# Mutating an antibody Fv against a QsdR regulatory domain

An arginine near the end of a helix was the most distinctive residue of this site, with side chains from both antibody domains gathered around it. It belonged to the target, a QsdR TetR regulatory C-terminal domain-containing protein from Actinoplanes.

Target sequence: MISHETVVRGAIRYFLEHGTVDVDELAPILAVSRATLYRVAGSRELLLGHVLWALCEIRLDAARRARTVDGIEGVLEVTRHFGAGLADAKGLITFVTTEPELAGRVLSSPTGVVHPRVVAAQKEIFLEAGCGAGPGPAVDLDRLAYLYTRMVEVAAYSELQYPGRPDRGPVEQALRALLTEAWPGG

Starting Fv: VH: EVQLQQSGAEIVRSGASVKLSCAASGFPNTIERIHWVKQRPEQGLEWIGWIAMRKPRTAYAPKFQGKATMTADTSSNTAYLQLSRLTSEDTAVYFCNGFGVNEYLEYYIYWGQGTTLTVSS VL: DVLMTQTPLSLPVSLGDQASISCRSSQSLLYSSSPRFIEWYLQKPGQSPKLLIYKASVRSSGVPDRFSGSGSGTDFTLKISRVEAEDLGVYYCFQRLARGQTFGGGTKLEIK

A model of the two together, with the target as the first chain:
């Protein structure tokens, strides 16, 4: 029986080419029935969740590896690198612009695949940059990671849905203010 | 499959500069970054820095700030490491490695064969 | 910068033995999911290093299952369940965080 991992890998390749996943086209590509594909994947929406998380994770990892400074400025640097990569995500742009309601559910649902995993990654990013690792921060990292992620998510989704030349200055200023409130010394 | 071919061995006088190359072939567009690594005779590996192949970004280890300069030529898929004001401490094998993620989201890291640099007095 | 300290520096073994190599970071990666940026390499004499393990525990393609990696926080371990002649060489840990990417000092695995 085909594995979930194999289904997700095939769906990723399909998504990168088409900006969506068509189960009727994907099933023959994977040499399985439509029924078998659904049995392994659960649903098209859930499959898209795993696809988008895999792609998001890669971009987050690349952004995390590109950090050159510590502290709040390091966290902002990672966010900046992640955002810069969105302009090159043609499949994702296609998905958000052609299936906006589904994209919103897949990317933003608090019970979906993507959002909880991005929040967890953001908490890791705080710690990797040296934020919240010191003695006695009075900050709830889970809550801060959640708030930070929602602010970035709104800006990123707007940029994907309305491609152009976004002005990220005000968003970054708001993010810096949030982090400075949490960690006044940086 | 990606291959990294490094330039040949160099013997260079103390005080001079040298420029080493690392050319990617196979599927070179999948390489995000080239990392440079120094290994002195009978010693361990030291990370020098990385350069992004298609973006104007670099990072250097503090020890190599001012000593090393990395550049890249995207048209030839070649990365360069320039070392300035050479001393005997720069005598080493210099490796490049290519870091990337393939279309199956697997990490790959390919190493060049190394370039031996000898700094003569 | 983060310093990676490997122990032991030399590990003499007989073929078929289990081997264990430790790597400790000087700067804490204080949460249990930090291993994402830890890699292990094997370098044989006259050769380039080869990737064995990435993300602290994921074997690279083609690496035998006798190799395993584990650890979190500051402490990481590479284990070889049954040492073979092809496993001899110098092992390096590496951390891939952008601001402080560093190799450990190396552990030479050699025959008694």
């Amino acid at each position: 029986m085909i594995s979930h991992e194999t289904v997700v890998r095939g769906a990723i390749r399909y998504f990168l080419e088409h900006g969506t996943v068509d189960v009727d086209e994907l099933a023959p590509i994977l040499a399985v029935s439509r029924a078998t594909l659904y049995r392994v994947a659960g649903s098209r929406e859930l499959l898209l969740g795993h696809v988008l998380w895999a792609l998001c994770e890669i971009r987050l990892d690349a952004a995390r590896r590109a950090r050159t400074v510590d502290g709040i400025e390091g966290v902002l640097e990672v966010t900046r690198h992640f955002g810069a990569g969105l302009a090159d995500a043609k499949g994702l742009i296609t998905f958000v612009t052609t299936e906006p309601e589904l994209a919103g559910r897949v990317l933003s649902s608090p019970t979906g695949v993507v959002h909880p995993r991005v929040v967890a990654a953001q908490k890791e990013i705080f710690l990797e940059a040296g934020c919240g690792a010191g003695p006695g921060p009075a900050v709830d990292l889970d809550r801060l990671a959640y708030l930070y992620t929602r602010m970035v998510e709104v800006a990123a989704y707007s940029e994907l849905q309305y491609p152009g030349r976004p002005d990220r200055g005000p968003v970054e200023q708001a993010l810096r203010a949030l982090l400075t409130e949490a960690w006044p010394g940086g | 499959e990606v291959q990294l071919q490094q330039s040949g061995a160099e013997i260079v006088r103390s005080g001079a500069s040298v420029k080493l190359s690392c050319a990617a072939s196979g599927f070179p567009n999948t390489i995000e970054r080239i990392h440079w690594v120094k290994q002195r005779p009978e010693q361990g590996l030291e990370w020098i820095g990385w350069i992004a192949m298609r973006k104007p970004r670099t990072a250097y280890a503090p020890k190599f700030q001012g000593k090393a300069t990395m550049t890249a030529d995207t048209s030839s898929n070649t990365a360069y490491l320039q070392l300035s004001r050479l001393t005997s401490e720069d005598t080493a094998v210099y490796f490049c490695n290519g870091f990337g993620v393939n279309e199956y989201l697997e990490y790959y890291i390919y190493w060049g064969q190394g370039t031996t640099l000898t700094v003569s007095s | 910068d983060v310093l990676m300290t490997q122990t032991p520096l030399s590990l003499p073994v007989s073929l078929g033995d289990q081997a264990s190599i430790s790597c400790r970071s000087s700067q804490s990666l204080l949460y249990s999911s930090s291993p994402r940026f830890i890699e292990w390499y094997l370098q044989k004499p006259g050769q380039s290093p080869k990737l064995l393990i990435y993300k602290a525990s994921v074997r690279s393609s083609g690496v035998p299952d006798r190799f395993s990696g584990s650890g979190s926080g500051t402490d990481f371990t590479l284990k070889i369940s049954r040492v073979e002649a092809e496993d001899l060489g110098v092992y390096y840990c590496f951390q891939r965080l952008a601001r402080g990417q560093t190799f450990g000092g190396g552990t030479k695995l050699e025959i008694k």

All structures and outcomes here were computed, with a predicted interface rather than an experiment deciding each verdict. Numbering is sequential along each chain. Binder residues carry VH or VL, and all others belong to the target. Each mutant was compared with the parent, the best design up to that point.

The central arginine was R65. At the start it formed a salt bridge with VH E32 and a hydrogen bond with VH Y107, and lay against VH F99. To one side, VH L105 covered a nonpolar patch of I12, A54 and I58. Nearby were the acidic E57, D61 and E124, and a loop running from R67 to D70.

## VH E32L, VH E106L, VL A98G and VL R99H

These mutations together were expected to hurt binding badly. In the parent, VH E32 paired with R65, VL R99 paired with D70, VL A98 rested against R65 and R67, and VH E106 only grazed R9. The mutant could not be placed reliably on the target. Losing charge pairs was a plausible cause, though no single mutation could be blamed.

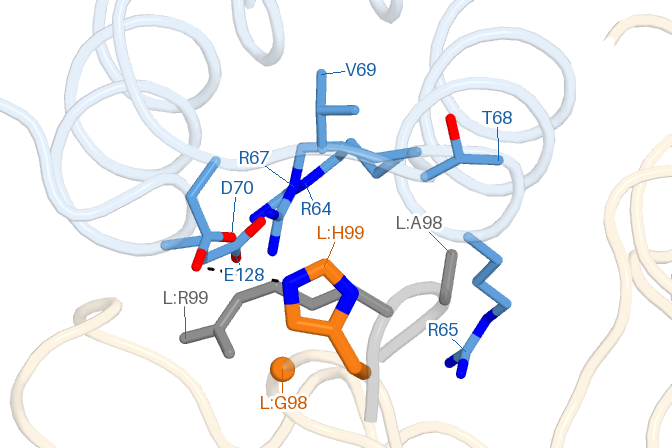
VL R99H and VL A98G near R65 and the R67–D70 loop, with old side chains in gray, new ones in orange and target residues in blue. Only one of the repeated predictions is pictured each time, with dashes for its possible hydrogen bonds; some don't hold up in repeat predictions, and the text doesn't count them.

## VL R36Q

On its own, VL R36Q was expected to hurt a great deal. The CDR-L1 arginine had formed salt bridges with E57, D61 and E124, despite the like charge of R64 close by. With glutamine, the binding mode became uncertain. Glutamine can hydrogen-bond but cannot offset an acidic cluster, and this parent apparently depended on that charge.

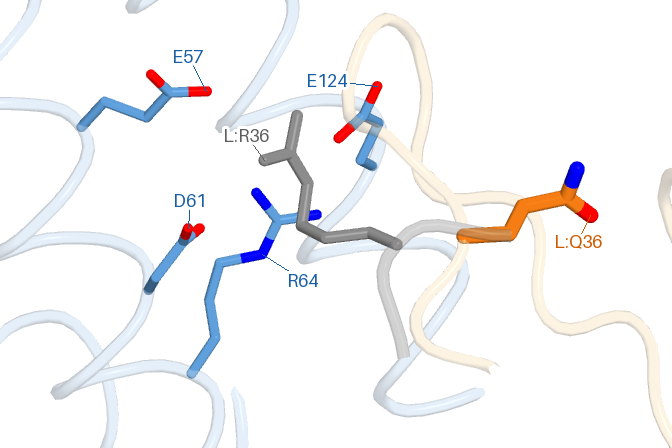
VL R36Q laid onto the parent's pose, beside E57, D61, R64 and E124.

## VH F99P and VL Q101G

The prediction was that this pair would hurt. VH F99 in CDR-H3 had lain against R65, whereas VL Q101 had no lasting target contact. No dependable complex emerged. Proline removes the aromatic ring and constrains the backbone, while glycine loosens it, so either mutation could have disturbed its loop.

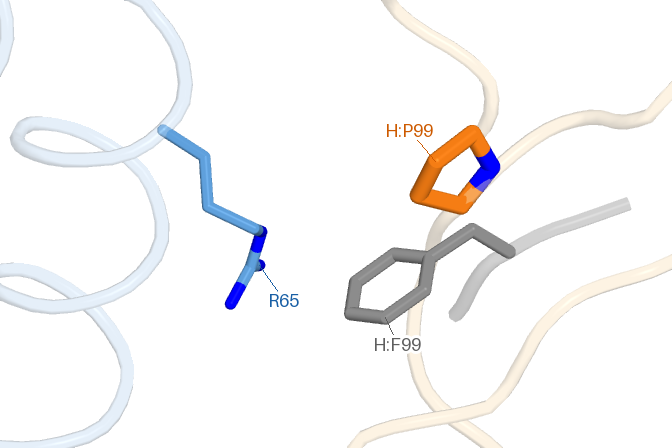
VH F99P next to R65.

## VH F99M, VH L105R, VH Y107F and VL S33Q

This set was expected to hurt severely. VL S33 had made no persistent contact, but VH F99 and VH Y107 both engaged R65, and VH L105 sat on I12, A54 and I58. The mutant's placement was unresolved. It lacked both the ring at VH 99 and the hydrogen-bonding hydroxyl at VH 107, and it offered a charge to a nonpolar patch. Any of these might have contributed.

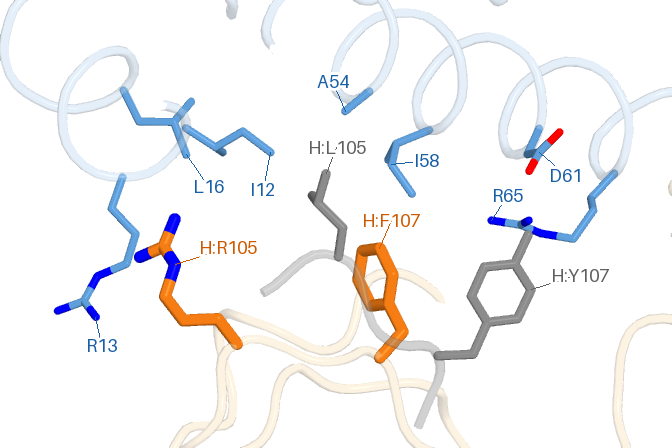
VH Y107F and VH L105R laid onto the parent's pose, with I12, A54, I58, D61 and R65.

## VL S32A and VL A98L

Together these mutations were expected to help, and the mutant became the parent. VL 32 made no stable contact as serine or alanine. In CDR-L3, VL A98 had touched R65 and R67, whereas the leucine lay against T68 and V69, whose methyl groups suit a larger aliphatic partner.

The whole Fv also shifted. VH E32 gained contact with A66 and H81, and VH R33 gained a hydrogen bond to the R67 backbone. Meanwhile VH L105 left I12 and A54, and VL F37 left R64. The leucine at VL 98 was the more obvious explanation, but it was never separated from VL S32A.

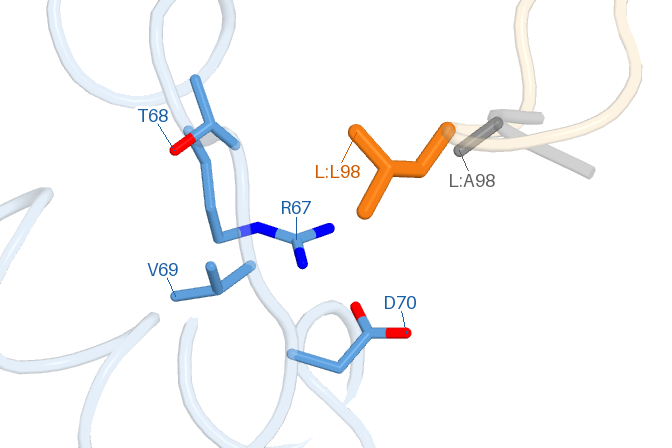
VL A98L beside R67, T68, V69 and D70, with the old binder laid onto the new pose.

## VH Y104G

Glycine here was expected to hurt. The CDR-H3 tyrosine had leaned against R13, and its replacement kept no regular contact with the target. In this parent, the ring probably supplied useful surface at the edge of the site.

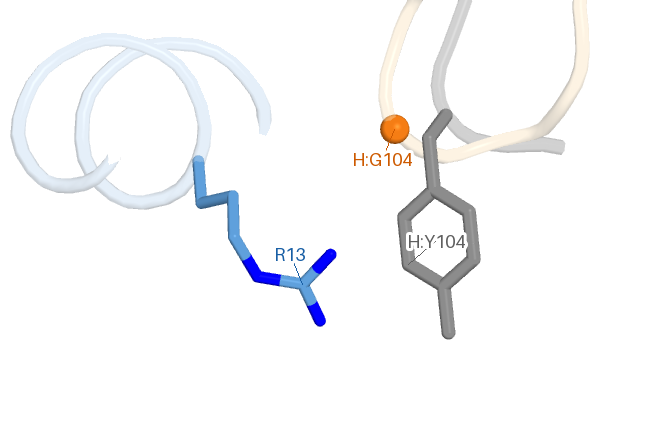
VH Y104G beside R13.

## VH Y104T and VL L98E

This combination was expected to hurt substantially. VH Y104 had contacted R13 and VL L98 had covered T68 and V69, but the mutant had no well-defined position. Threonine has less reach than tyrosine, and glutamate would put a carboxylate beside V69 and near the acidic D70. The two effects could not be disentangled.

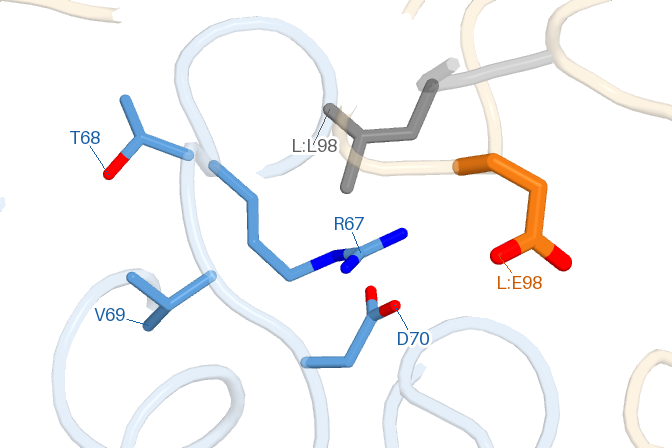
VL L98E near R67, T68, V69 and D70.

## VH Y107Q, VL Y31F, VL S33T and VL R36T

Changing these positions together was expected to hurt greatly. In the parent's shifted pose, VH Y107 hydrogen-bonded to D61 and lay along R65. VL Y31 rested on L127 and E128, VL S33 touched E124, and VL R36 formed salt bridges with D61, E124 and E128. The mutant's docking was too uncertain to interpret. Loss of the VH ring or the VL charge seemed likelier to matter than the two conservative swaps, although that remained an inference.

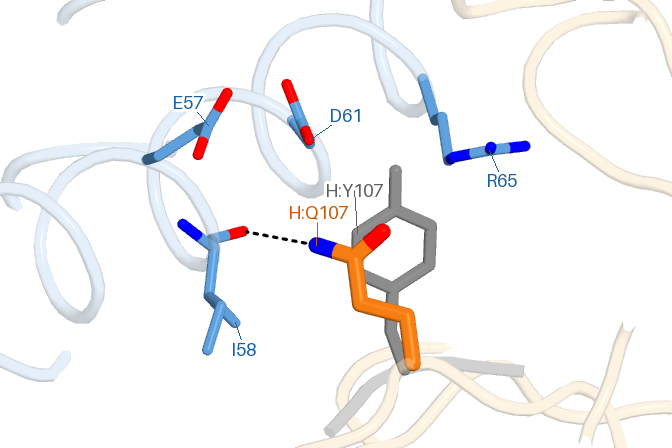
VH Y107Q among E57, I58, D61 and R65.

## VH A52F, VL F37L, VL Y54S and VL R96M

A large loss was predicted here, with the set expected to hurt binding. VL F37 had lain against E128, and VL R96 against the like-charged R65. VH A52 only brushed T68, as framework residue VL Y54 did D61. No trustworthy arrangement was found for the mutant. The new phenylalanine may have crowded the target loop, or removing the VL rings may have weakened support for the binder's own loops.

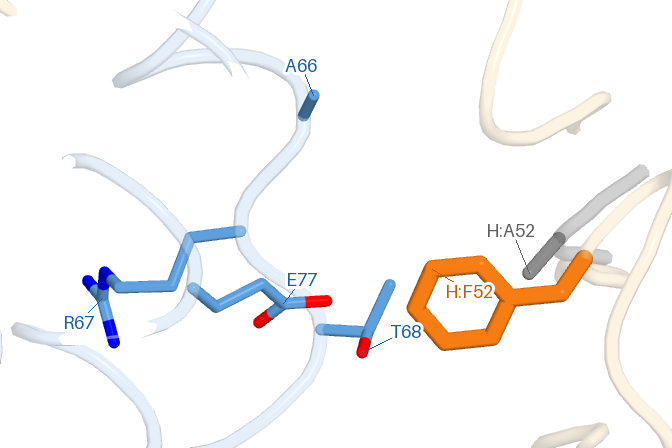
VH A52F laid onto the parent's pose, near A66, R67, T68 and E77.

## VH R33Y, VL K55R, VL R96K and VL R99K

These mutations were expected to hurt heavily. VH R33 had hydrogen-bonded to the backbone of R65 and R67, and VL K55 had paired with E57 and D61. VL R96 adjoined R65, while VL R99 had no consistent contact in this parent. The mutant did not settle convincingly on the site. Since the VL swaps all preserved charge, suspicion fell on the rigid tyrosine, which might not reach the same backbone oxygens, but it was not tested alone.

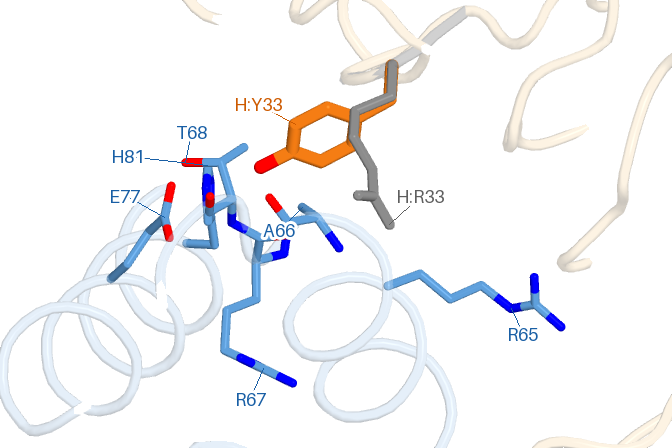
VH R33Y laid onto the parent's pose, with R65, A66, R67, T68, E77 and H81.

## VH R33K

Lysine at this CDR-H1 position was expected to help greatly, and it was carried into the new parent. It kept the arginine's hydrogen bonds to the R65 and R67 backbone and added contact with A66. Carbonyls at the end of a helix are good partners for a positive group. The slimmer lysine perhaps reached them while fitting closer to A66, although that modest change hardly explained the size of the gain.

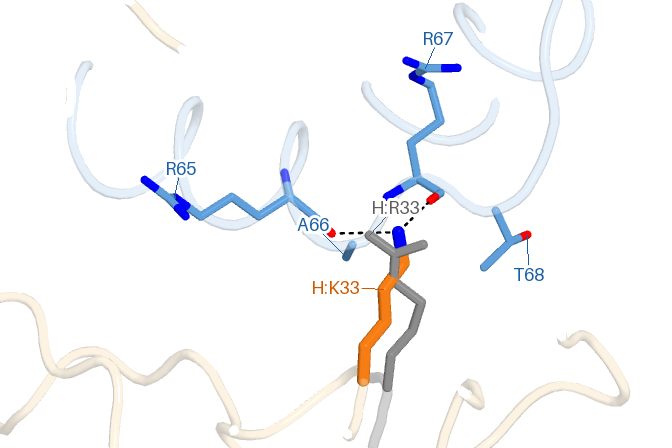
VH R33K beside R65, A66, R67 and T68.

## VH F99K

This mutation was expected to hurt sharply. The phenylalanine had rested against A62 and R65, whereas the lysine lost A62 and scarcely reached R65. It probably gave up snug nonpolar contact while bringing a positive charge near the arginine. This single mutation gave the clearest evidence for keeping the ring.

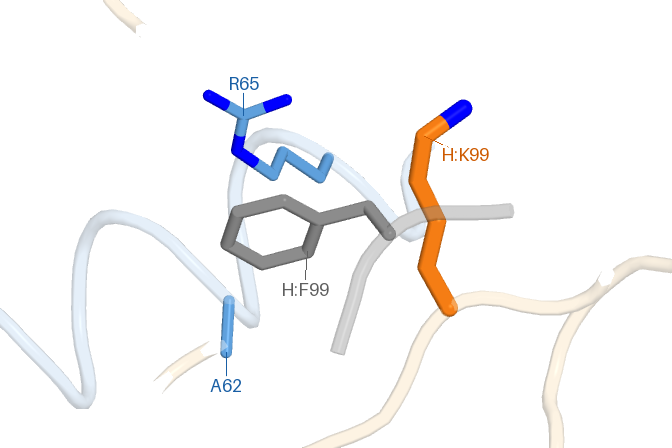
VH F99K near A62 and R65.

## VL R96L

This swap was expected to make little difference, so the parent was retained. The CDR-L3 arginine had placed a like charge near R65, and leucine replaced that with nonpolar contact against the same residue. Elsewhere, VL Y31 lost touch with L127, which may have offset any benefit.

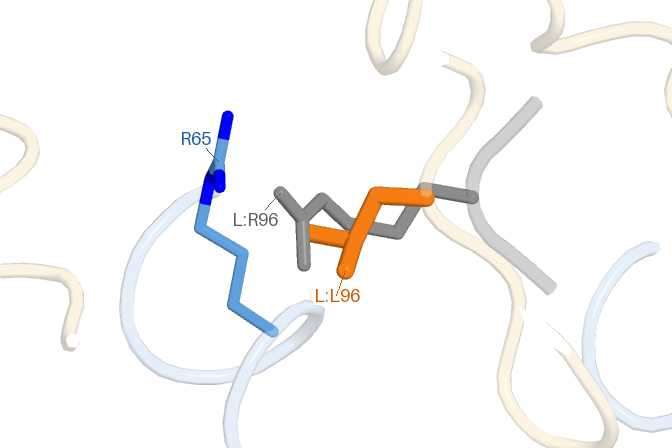
VL R96L beside R65.

## VH Y104G, VH L105I, VL R36Q and VL R96L

In combination, these mutations were expected to help, and all were kept. VH Y104 had only skimmed R13 in this parent, and the glycine lay lightly near L16, L55 and I58. VH L105 had covered L16, L55 and I58, while the isoleucine exchanged L16 for I12 and A54. VL Q36 replaced salt bridges to D61 and E124 with hydrogen bonds to D61 and R64, removing a like-charge pairing with R64. VL L96 again lay against R65. Elsewhere, VH E32 lost a hydrogen bond to H81, and VL L98 lost contact with R67.

VH Y104G and VL R36Q had each been expected to hurt earlier parents, so context evidently mattered. The tyrosine now had little contact to lose, and the shifted pose may have suited a neutral residue between D61 and R64. VH L105I was never tried alone and could not be given the credit.

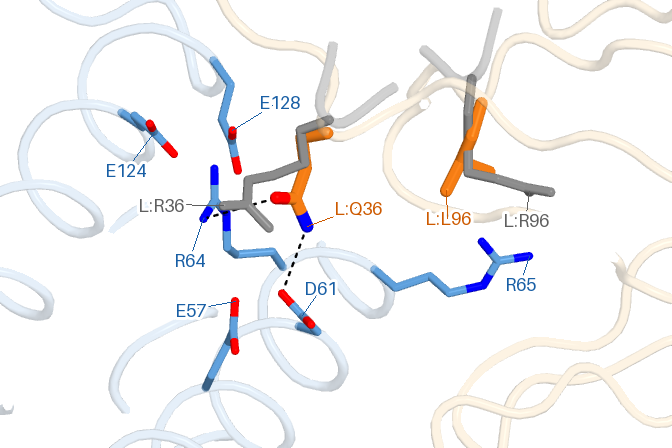
VL R36Q and VL R96L with E57, D61, R64, R65, E124 and E128.

## The final design

That last mutant was the best overall, with a confidently modelled interface and predicted binding far better than the start. It carried VH R33K, VH Y104G, VH L105I, VL S32A, VL R36Q, VL R96L and VL A98L.

Final Fv: VH: EVQLQQSGAEIVRSGASVKLSCAASGFPNTIEKIHWVKQRPEQGLEWIGWIAMRKPRTAYAPKFQGKATMTADTSSNTAYLQLSRLTSEDTAVYFCNGFGVNEGIEYYIYWGQGTTLTVSS VL: DVLMTQTPLSLPVSLGDQASISCRSSQSLLYASSPQFIEWYLQKPGQSPKLLIYKASVRSSGVPDRFSGSGSGTDFTLKISRVEAEDLGVYYCFQLLLRGQTFGGGTKLEIK

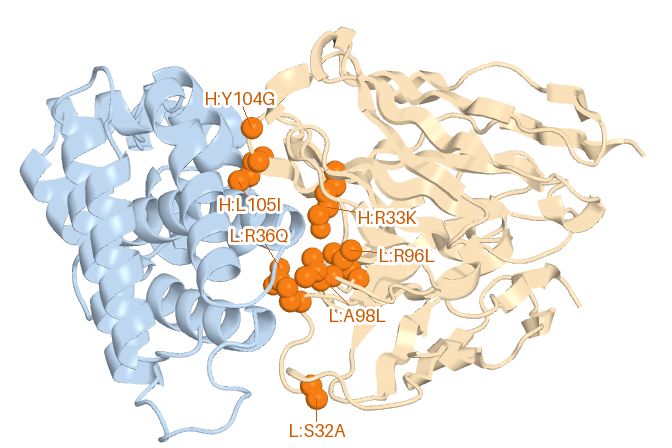
The final complex, with the target in pale blue, the binder in pale orange and side chains that differ from the start as orange spheres.

## What this target wants from a binder

The predictions favored enclosing R65 with an aromatic ring at VH 99 and a hydrogen-bonding tyrosine at VH 107, with leucine tolerated at VL 96 and VL E39 providing a counter-charge. At VH 33 they preferred lysine for the R65 and R67 backbone. Aliphatic side chains suited VH 105, over I12, A54, L55 and I58, and VL 98, over T68 and V69.

Around this core, the final model paired VL K55 with E57 and D61, VH K55 and VH R57 with E77, and VL R99 with D70. The rings of VL Y31 and VL F37 lay against E128.

The predictions argued against lysine at VH 99 and, less directly, against charges facing the nonpolar patches or bulky rings at VH 33 and VH 52. Glutamine at VL 36 and glycine at VH 104 were favored only as part of the final combination.